# Shaping a minibinder against aminoglycoside 2'-N-acetyltransferase

The starting design is a 78-residue minibinder that lays its third strand alongside an exposed strand of the target, while its first helix and the following loop rest against a target helix. That target is aminoglycoside 2'-N-acetyltransferase from Mycolicibacterium.

Target sequence: MWESGAARHSRLGGGDVHSHNMMDVTIAQPGELNRDVLDCAETLVRSAFGHSFRTHDWLHGVDGVHVLVTENGQLLAHASVVARSLCHDGEVFTAGYVGGVAVRNDQQGRGLGRVVMDHAEAIIQAQHQLGALNAVDTAAPFYAARGWLPWRGHTQADTPDGVVDTYDPDDQIFVLPAGVSVDRLSDSTPLICDWRVGDLW

Starting design: MRRWLSLTGEQYRRIMRAYGIPDLDDDDEDAEFEIERDEEAYEEAASILAASDDDEAAREVAKLLFNGPGSYRIRRVA

Predicted complex (target, then binder):
């Protein structure tokens, strides 16, 4: 999701009550959301990404920390942060891997993407050495404006059959240093993700 | 058991700033917020806030609410 609105409740002038009551932000640790809430989040994310969204894409985030924005009992926005191990230059980093970033299609322009990312980044800063995510091209400016750094070097994955190069022309990897200095990340050396079923990045 | 910790707008802004989220772009200085946490984090945070309103208290409370184990919720209530 690449929404960048910063609009607040005062757009309509007097009596802008919907902005006054707009946010109930929930941060749920792995395993704390019930099935009905997870199904609702999956529906929102599938609707935001459309036909290309696959079941593996959702399953990768299910065991993560979830950021949910609700208003009047309705889920409006979601992000997940999944713990992963990333290796770079012989060192293994704990990483918060962001996924499922979505704002409901009829709620664009309200700054909800900023809200979910503010909390996802705070989770990363609190619990991990760096953040990582894979953005489609249309979302890349949104993450760049937040200070995420496009990874311009090679990417690889540590699979059961050995380390393999990874490449997808539709994807763009971004990193966010949190507990590690940016000077320790050189684009001349690969960034290697840990193994998972489905898309590796 | 989960409890809602009631915060004035100034308490909330100080805590969120200490956590690393900038002040909300909210012109309503009368706004009040609640943060839901487990009872232990709630009681310790409430005790700190009852005793002090300085930046150190805000940092301690932010750690309890956001850097400890467990889920939280944030909502505006006024």
């Amino acid at each position: 999701m690449w929404e960048s609105g910063a609009a607040r409740h005062s757009r309509l002038g007097g009596g802008d009550v919907h902005s006054h009551n707009m946010m109930d932000v929930t941060i749920a640790q792995p395993g704390e959301l019930n099935r009905d809430v997870l199904d609702c989040a999956e529906t929102l994310v599938r609707s935001a990404f459309g036909h290309s969204f696959r079941t593996h894409d959702w399953l990768h985030g299910v065991d993560g920390v979830h950021v949910l924005v609700t208003e009047n009992g309705q889920l409006l926005a979601h992000a997940s942060v999944v713990a992963r191990s990333l290796c770079h230059d012989g060192e293994v980093f704990t990483a918060g891997y962001v996924g499922g970033v979505a704002v409901r299609n009829d709620q664009q322009g309200r700054g909800l993407g900023r809200v979910v990312m503010d909390h996802a980044e705070a989770i990363i800063q609190a619990q991990h050495q760096l953040g990582a995510l894979n953005a489609v091209d249309t979302a890349a400016p949104f993450y760049a404006a937040r200070g995420w750094l496009p990874w311009r070097g090679h990417t690889q994955a540590d699979t059961p059959d050995g380390v393999v190069d990874t490449y997808d022309p539709d994807d763009q990897i971004f990193v966010l240093p949190a507990g590690v200095s940016v000077d320790r990340l050189s684009d001349s050396t690969p960034l290697i993700c840990d193994w998972r079923v489905g898309d590796l990045w | 058991m989960r409890r809602w910790l009631s915060l004035t707008g100034e308490q909330y802004r100080r805590i969120m700033r200490a956590y690393g989220i900038p002040d909300l772009d909210d012109d309503d200085e009368d706004a009040e917020f609640e943060i839901e946490r487990d009872e232990e984090a709630y009681e310790e945070a409430a005790s700190i806030l009852a005793a002090s309103d300085d930046d150190e208290a805000a940092r301690e409370v932010a750690k309890l609410l956001f850097n400890g184990p467990g889920s939280y919720r944030i909502r505006r209530v006024a």

Binder Y72 and I74 pair backbone to backbone with target I27 and V25. Just before them, G70 and S71 hydrogen-bond to target Q29, and S71 also to E32. On the target helix, binder Y19 touches A122, and I21 covers D118, H119 and A122.

All structures here are predictions, and every judgment of binding is computed from their interfaces, not measured. Each variant is compared with the template, the best design up to that point. Changes always refer to binder residues.

## The paired strands

What happens when M16L, D26Q and Y72K arrive together? M16, in the first helix, grazes target H119, D26 is in a loop with no regular contact, and Y72 both pairs with target I27 and leans on it. Computed binding goes down, and the model cannot place the variant reliably. Lysine may be a poor substitute for an aromatic ring beside isoleucine, but any of the three changes could be responsible.

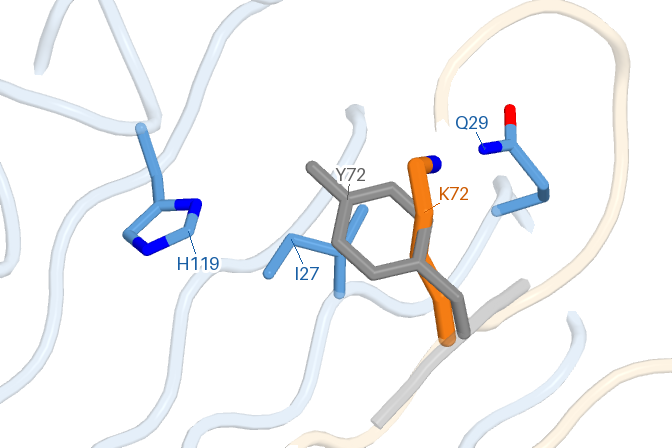
Y72K overlaid on the template's pose near target I27, Q29 and H119, with the old side chain gray, the new one orange and target residues blue. Here and below, any dashes link polar atoms that lie close in one sampled model; a bond that most other predictions lack is treated as absent in the text.

I74 pairs with target V25 through its backbone, so how does I74K fare? The variant ranks lower and has no dependable placement. Lysine offers the same backbone groups, which points to the side chain: a charge probably sits badly beside the nonpolar V25.

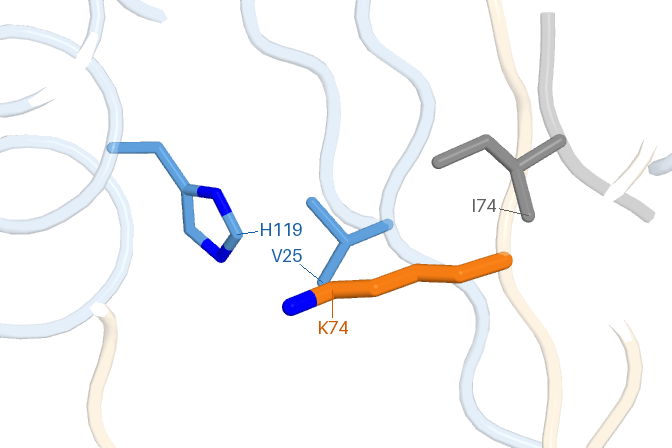
I74K with target V25 and H119.

What about D26Y, R73N and R76K? D26 lies off the interface, R73 forms a salt bridge with target D24 and a hydrogen bond with T26, and R76 hydrogen-bonds to target H20. Predicted binding is weaker. With no trustworthy arrangement to inspect, the loss cannot be assigned to one change.

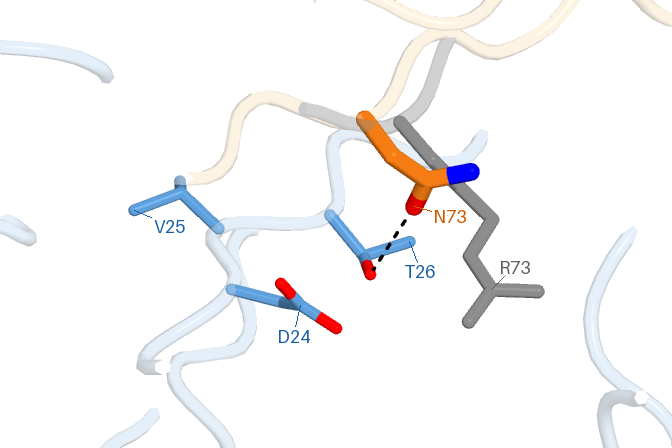
R73N with target D24, V25 and T26.

And R73N alone, replacing that partner of target D24 and T26? It is predicted to be tolerated, with no gain, so the template stays. The binder repositions, and asparagine keeps the contact and hydrogen bond with T26 without the salt bridge. That bridge appears dispensable, and the previous loss probably involved D26Y or R76K.

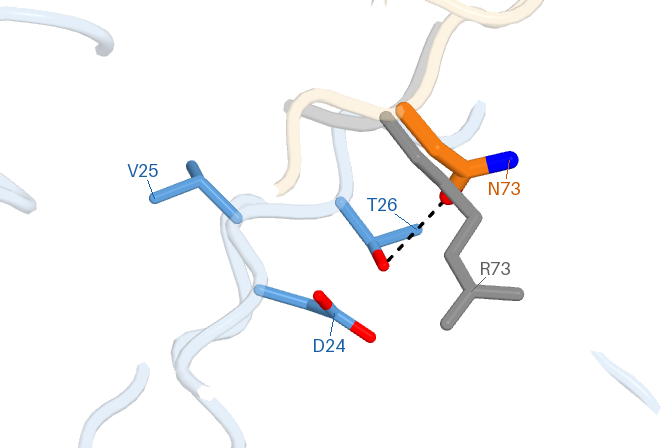
The single change R73N beside target D24, V25 and T26.

## The strand and its surroundings

F66, in the binder's third helix, has no regular contact with the target. What does F66L do? Computed binding goes up, and this variant becomes the template. Leucine makes no regular contact either, so the interface offers no explanation, though the binder's own packing may have changed.

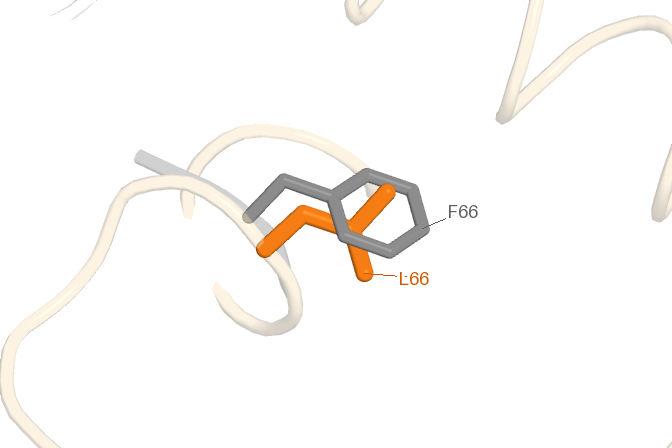
F66L, with no target residue near enough to draw.

Back on the strand, R75 lies against target D24. What follows from R75N? The variant is less likely to bind, by the model. Asparagine still touches D24, the binder shifts, and its P22 meets target D118. A long, positive side chain may suit this acidic neighbor better than a short, neutral one.

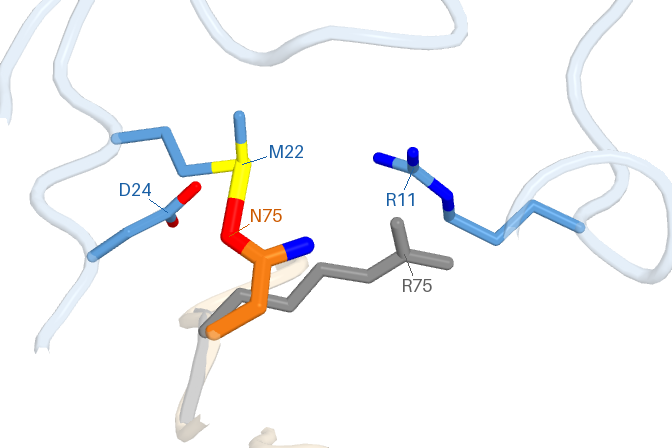
R75N near target R11, M22 and D24, with the old binder overlaid on the new pose.

Suppose we make D25Q, R73E and R75E, changing a loop residue that has no contact and both arginines beside target D24? Predicted binding is far weaker, and no reliable complex emerges. Two new negative charges would be expected to repel D24, although neither is tested alone.

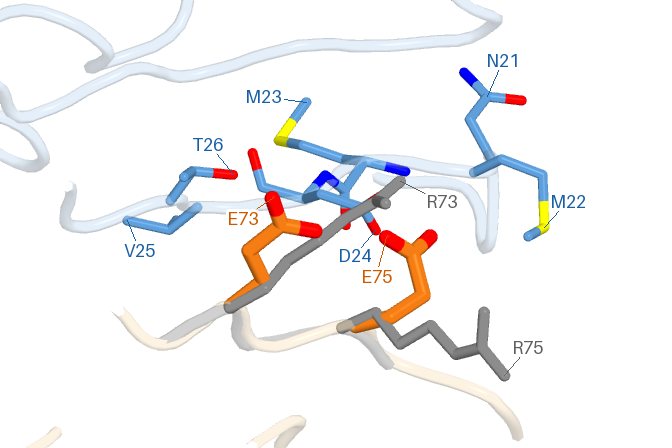
R73E and R75E overlaid on the template's pose along target N21 to T26.

How do A18S, P69K and R73V fare? A18, in the first helix, and P69, in the loop before the strand, have no regular contacts, while R73 holds its salt bridge to target D24. Computed binding goes up sharply, and all three enter the template.

S18 stays off the interface, K69 brushes target Q29, and V73 rests on target D24 and T26. Binder R75 now forms the salt bridge with D24 and reaches target M22, while binder P22 meets D118. Valine favors strands and may leave room for R75, but the credit belongs to the group.

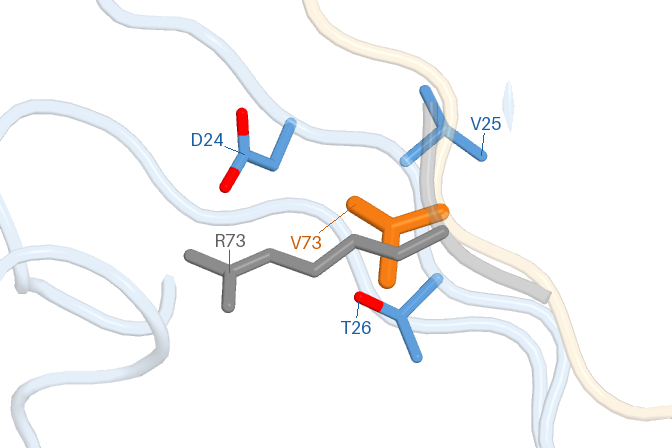
R73V with target D24, V25 and T26.

What of G9K, G68D and K69F? G9, in the first helix, is away from the target, loop residue G68 skims target Q29 and Q127, and K69 skims Q29. The variant ranks far lower, with its position on the target unresolved. The loop may need glycine's flexibility or small size at 68, though the other changes are also suspects.

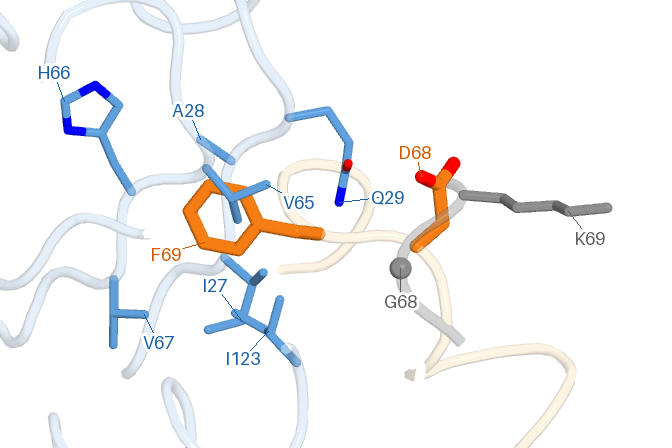
K69F and G68D overlaid on the template's pose near target I27, A28, Q29 and I123.

## The helix patch and the strand beside it

Binder I21 now sits on target H119 and A122. What difference does its isomer make, in I21L? Predicted binding is weaker. The binder moves, and leucine touches D118 and H119 but not A122, which binder Y19 also loses. The backbone of binder G68 gains a hydrogen bond to target Q127, but this apparently does not make up for uncovering A122.

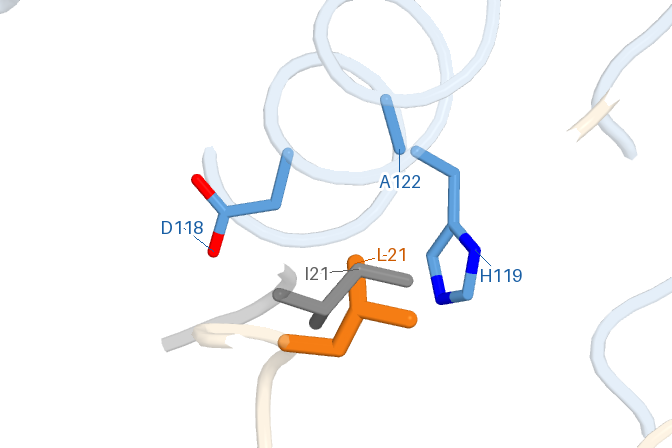
I21L against target D118, H119 and A122.

Consider Y19I, I21M and R76K: Y19 touches target A122, I21 touches H119 and A122, and R76 pairs through its backbone with target M23. Where does this variant land? It ranks about level, and the template is kept.

I19 loses contact, but methionine spans D118, H119 and A122, and K76 keeps the backbone pairing. In the adjusted placement, binder L24 meets target V25 and binder G68 bonds to target Q127. Methionine's reach to A122 may help offset the missing tyrosine.

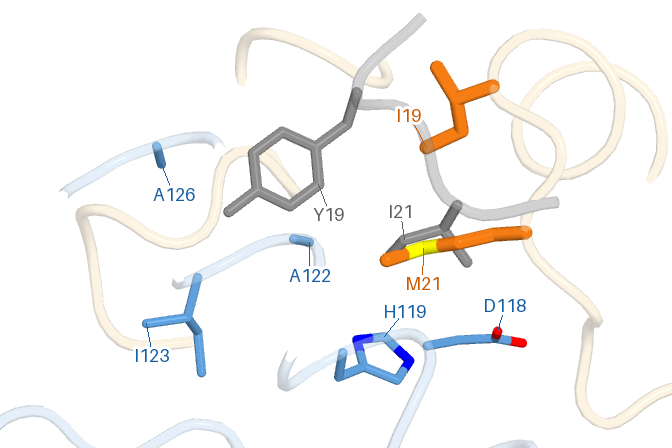
I21M and Y19I near target D118, H119, A122, I123 and A126.

What comes of P22D, F33Y and V73T? P22 lies against target D118, F33 is in the second strand with no contact, and V73 rests on target D24 and T26. The combination is predicted to be advantageous and becomes the template. Neither D22 nor Y33 holds a contact, while T73 still touches D24 and adds a hydrogen bond to T26. Threonine offers valine's branched shape plus a hydroxyl, a plausible benefit that this variant does not isolate.

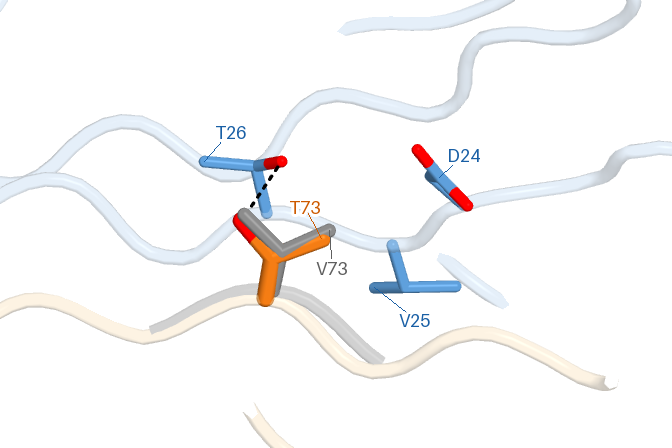
V73T with target D24, V25 and T26.

And if D22S, E60A and T73R follow? D22 and the third helix's E60 have no regular contacts, whereas T73 touches target D24 and bonds to T26. Computed binding goes down.

S22 hydrogen-bonds to target R114 and D118, A60 stays clear, and R73 bridges to D24 but loses T26. As the binder shifts, its L24 gains target V25, and its G68 gains Q29 and Q127. However, binder I21 leaves A122, G70 loses its bond to Q29, and R75 no longer rests on D24. The new contacts seem to be worth less than those displaced.

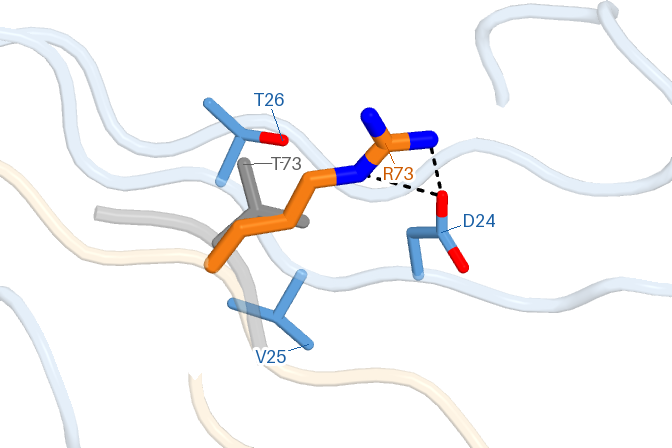
T73R with target D24, V25 and T26.

In this template, I21 covers target D118, H119 and A122. What does trimming one carbon with I21V do? The change is predicted to be damaging. Valine keeps D118 and H119 but misses A122, even as binder D23 gains target V115 and H119 and binder L24 gains target M23. As with leucine, losing A122 is the likely cost.

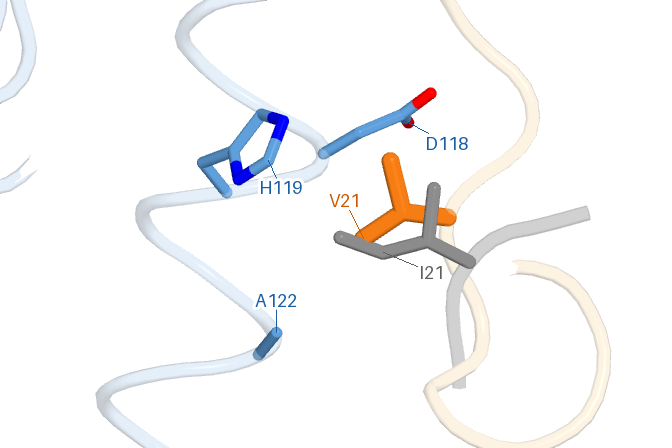
I21V against target D118, H119 and A122.

## Around the entrance to the strand

G70 hydrogen-bonds to target Q29 through its backbone. What happens when G70S gives it a side chain? The variant ranks lower. That bond survives, and the repositioned binder adds contacts from G68 to target Q29, K69 to Q127 and Y72 to H119. Yet binder I21 slips off A122, suggesting that glycine here helps seat both patches at once.

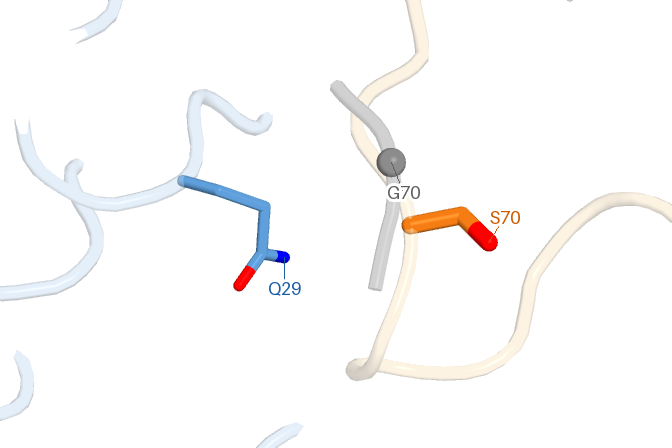
G70S beside target Q29.

V61, in the third helix, does not normally touch the target. What is the effect of V61I? Predicted binding is about the same, and the change is not kept. I61 remains off the interface. Binder I21 loses target A122, but binder L66 picks it up and Y19 bonds to target H119, which may compensate.

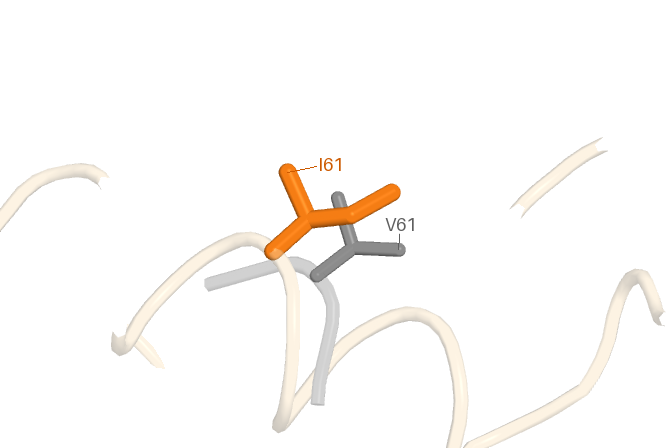
V61I, with no target residue close enough to show.

What about D23Q, S71N and I74L? Binder D23 forms a salt bridge with target R114, S71 hydrogen-bonds to target E32 and the Q29 backbone, and I74 pairs with target V25. Together they are predicted to be tolerated, leaving the template in place. Q23 loses the bridge, while N71 keeps the Q29 bond and rests on A28 and E32. L74 keeps the pairing and adds contact with V25, which fits a preference for a nonpolar side chain there.

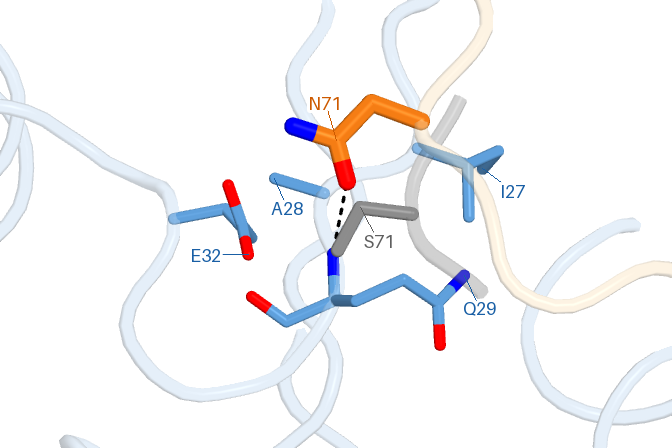
S71N near target I27, A28, Q29 and E32.

## The whole interface

The best design overall carries A18S, P22D, F33Y, F66L, P69K and R73T. It ranks far higher than the start, and its interface is predicted with confidence.

Final design: MRRWLSLTGEQYRRIMRSYGIDDLDDDDEDAEYEIERDEEAYEEAASILAASDDDEAAREVAKLLLNGKGSYTIRRVA

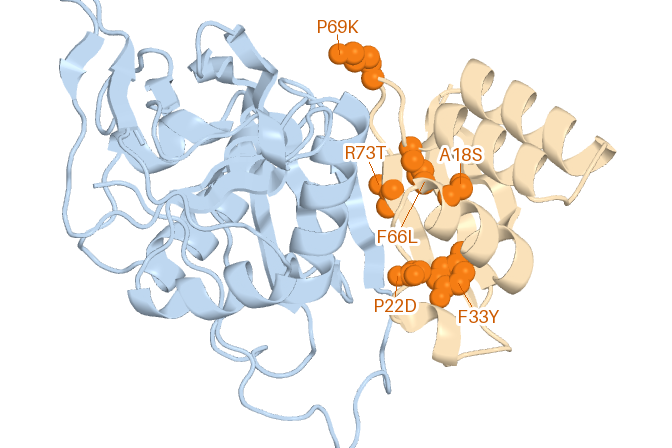
The final complex, with the target pale blue, the binder pale orange and side chains that differ from the start as orange spheres.

The predictions favor a binder that pairs with the target's exposed strand while covering the neighboring helix. Along the binder's strand, that means a nonpolar residue at 74 beside target V25, and arginine at 75 for target D24. The best designs have a small, branched residue at 73, with threonine able to bond to target T26. Tyrosine at 72 against target I27 is the cautious choice, as are the glycines at 68 and 70 and a small polar residue at 71 facing target Q29 and E32.

At the helix, the predictions favor isoleucine at binder position 21, reaching target A122 alongside Y19, with methionine tolerated in one combination. The salt bridge from binder D23 to target R114 appears optional. They argue against leucine or valine at 21, serine at 70, lysine at 74, asparagine at 75 and a pair of acidic residues facing target D24. Extra contacts are no sure gain in computed binding, especially when they come at the expense of the hold on target A122.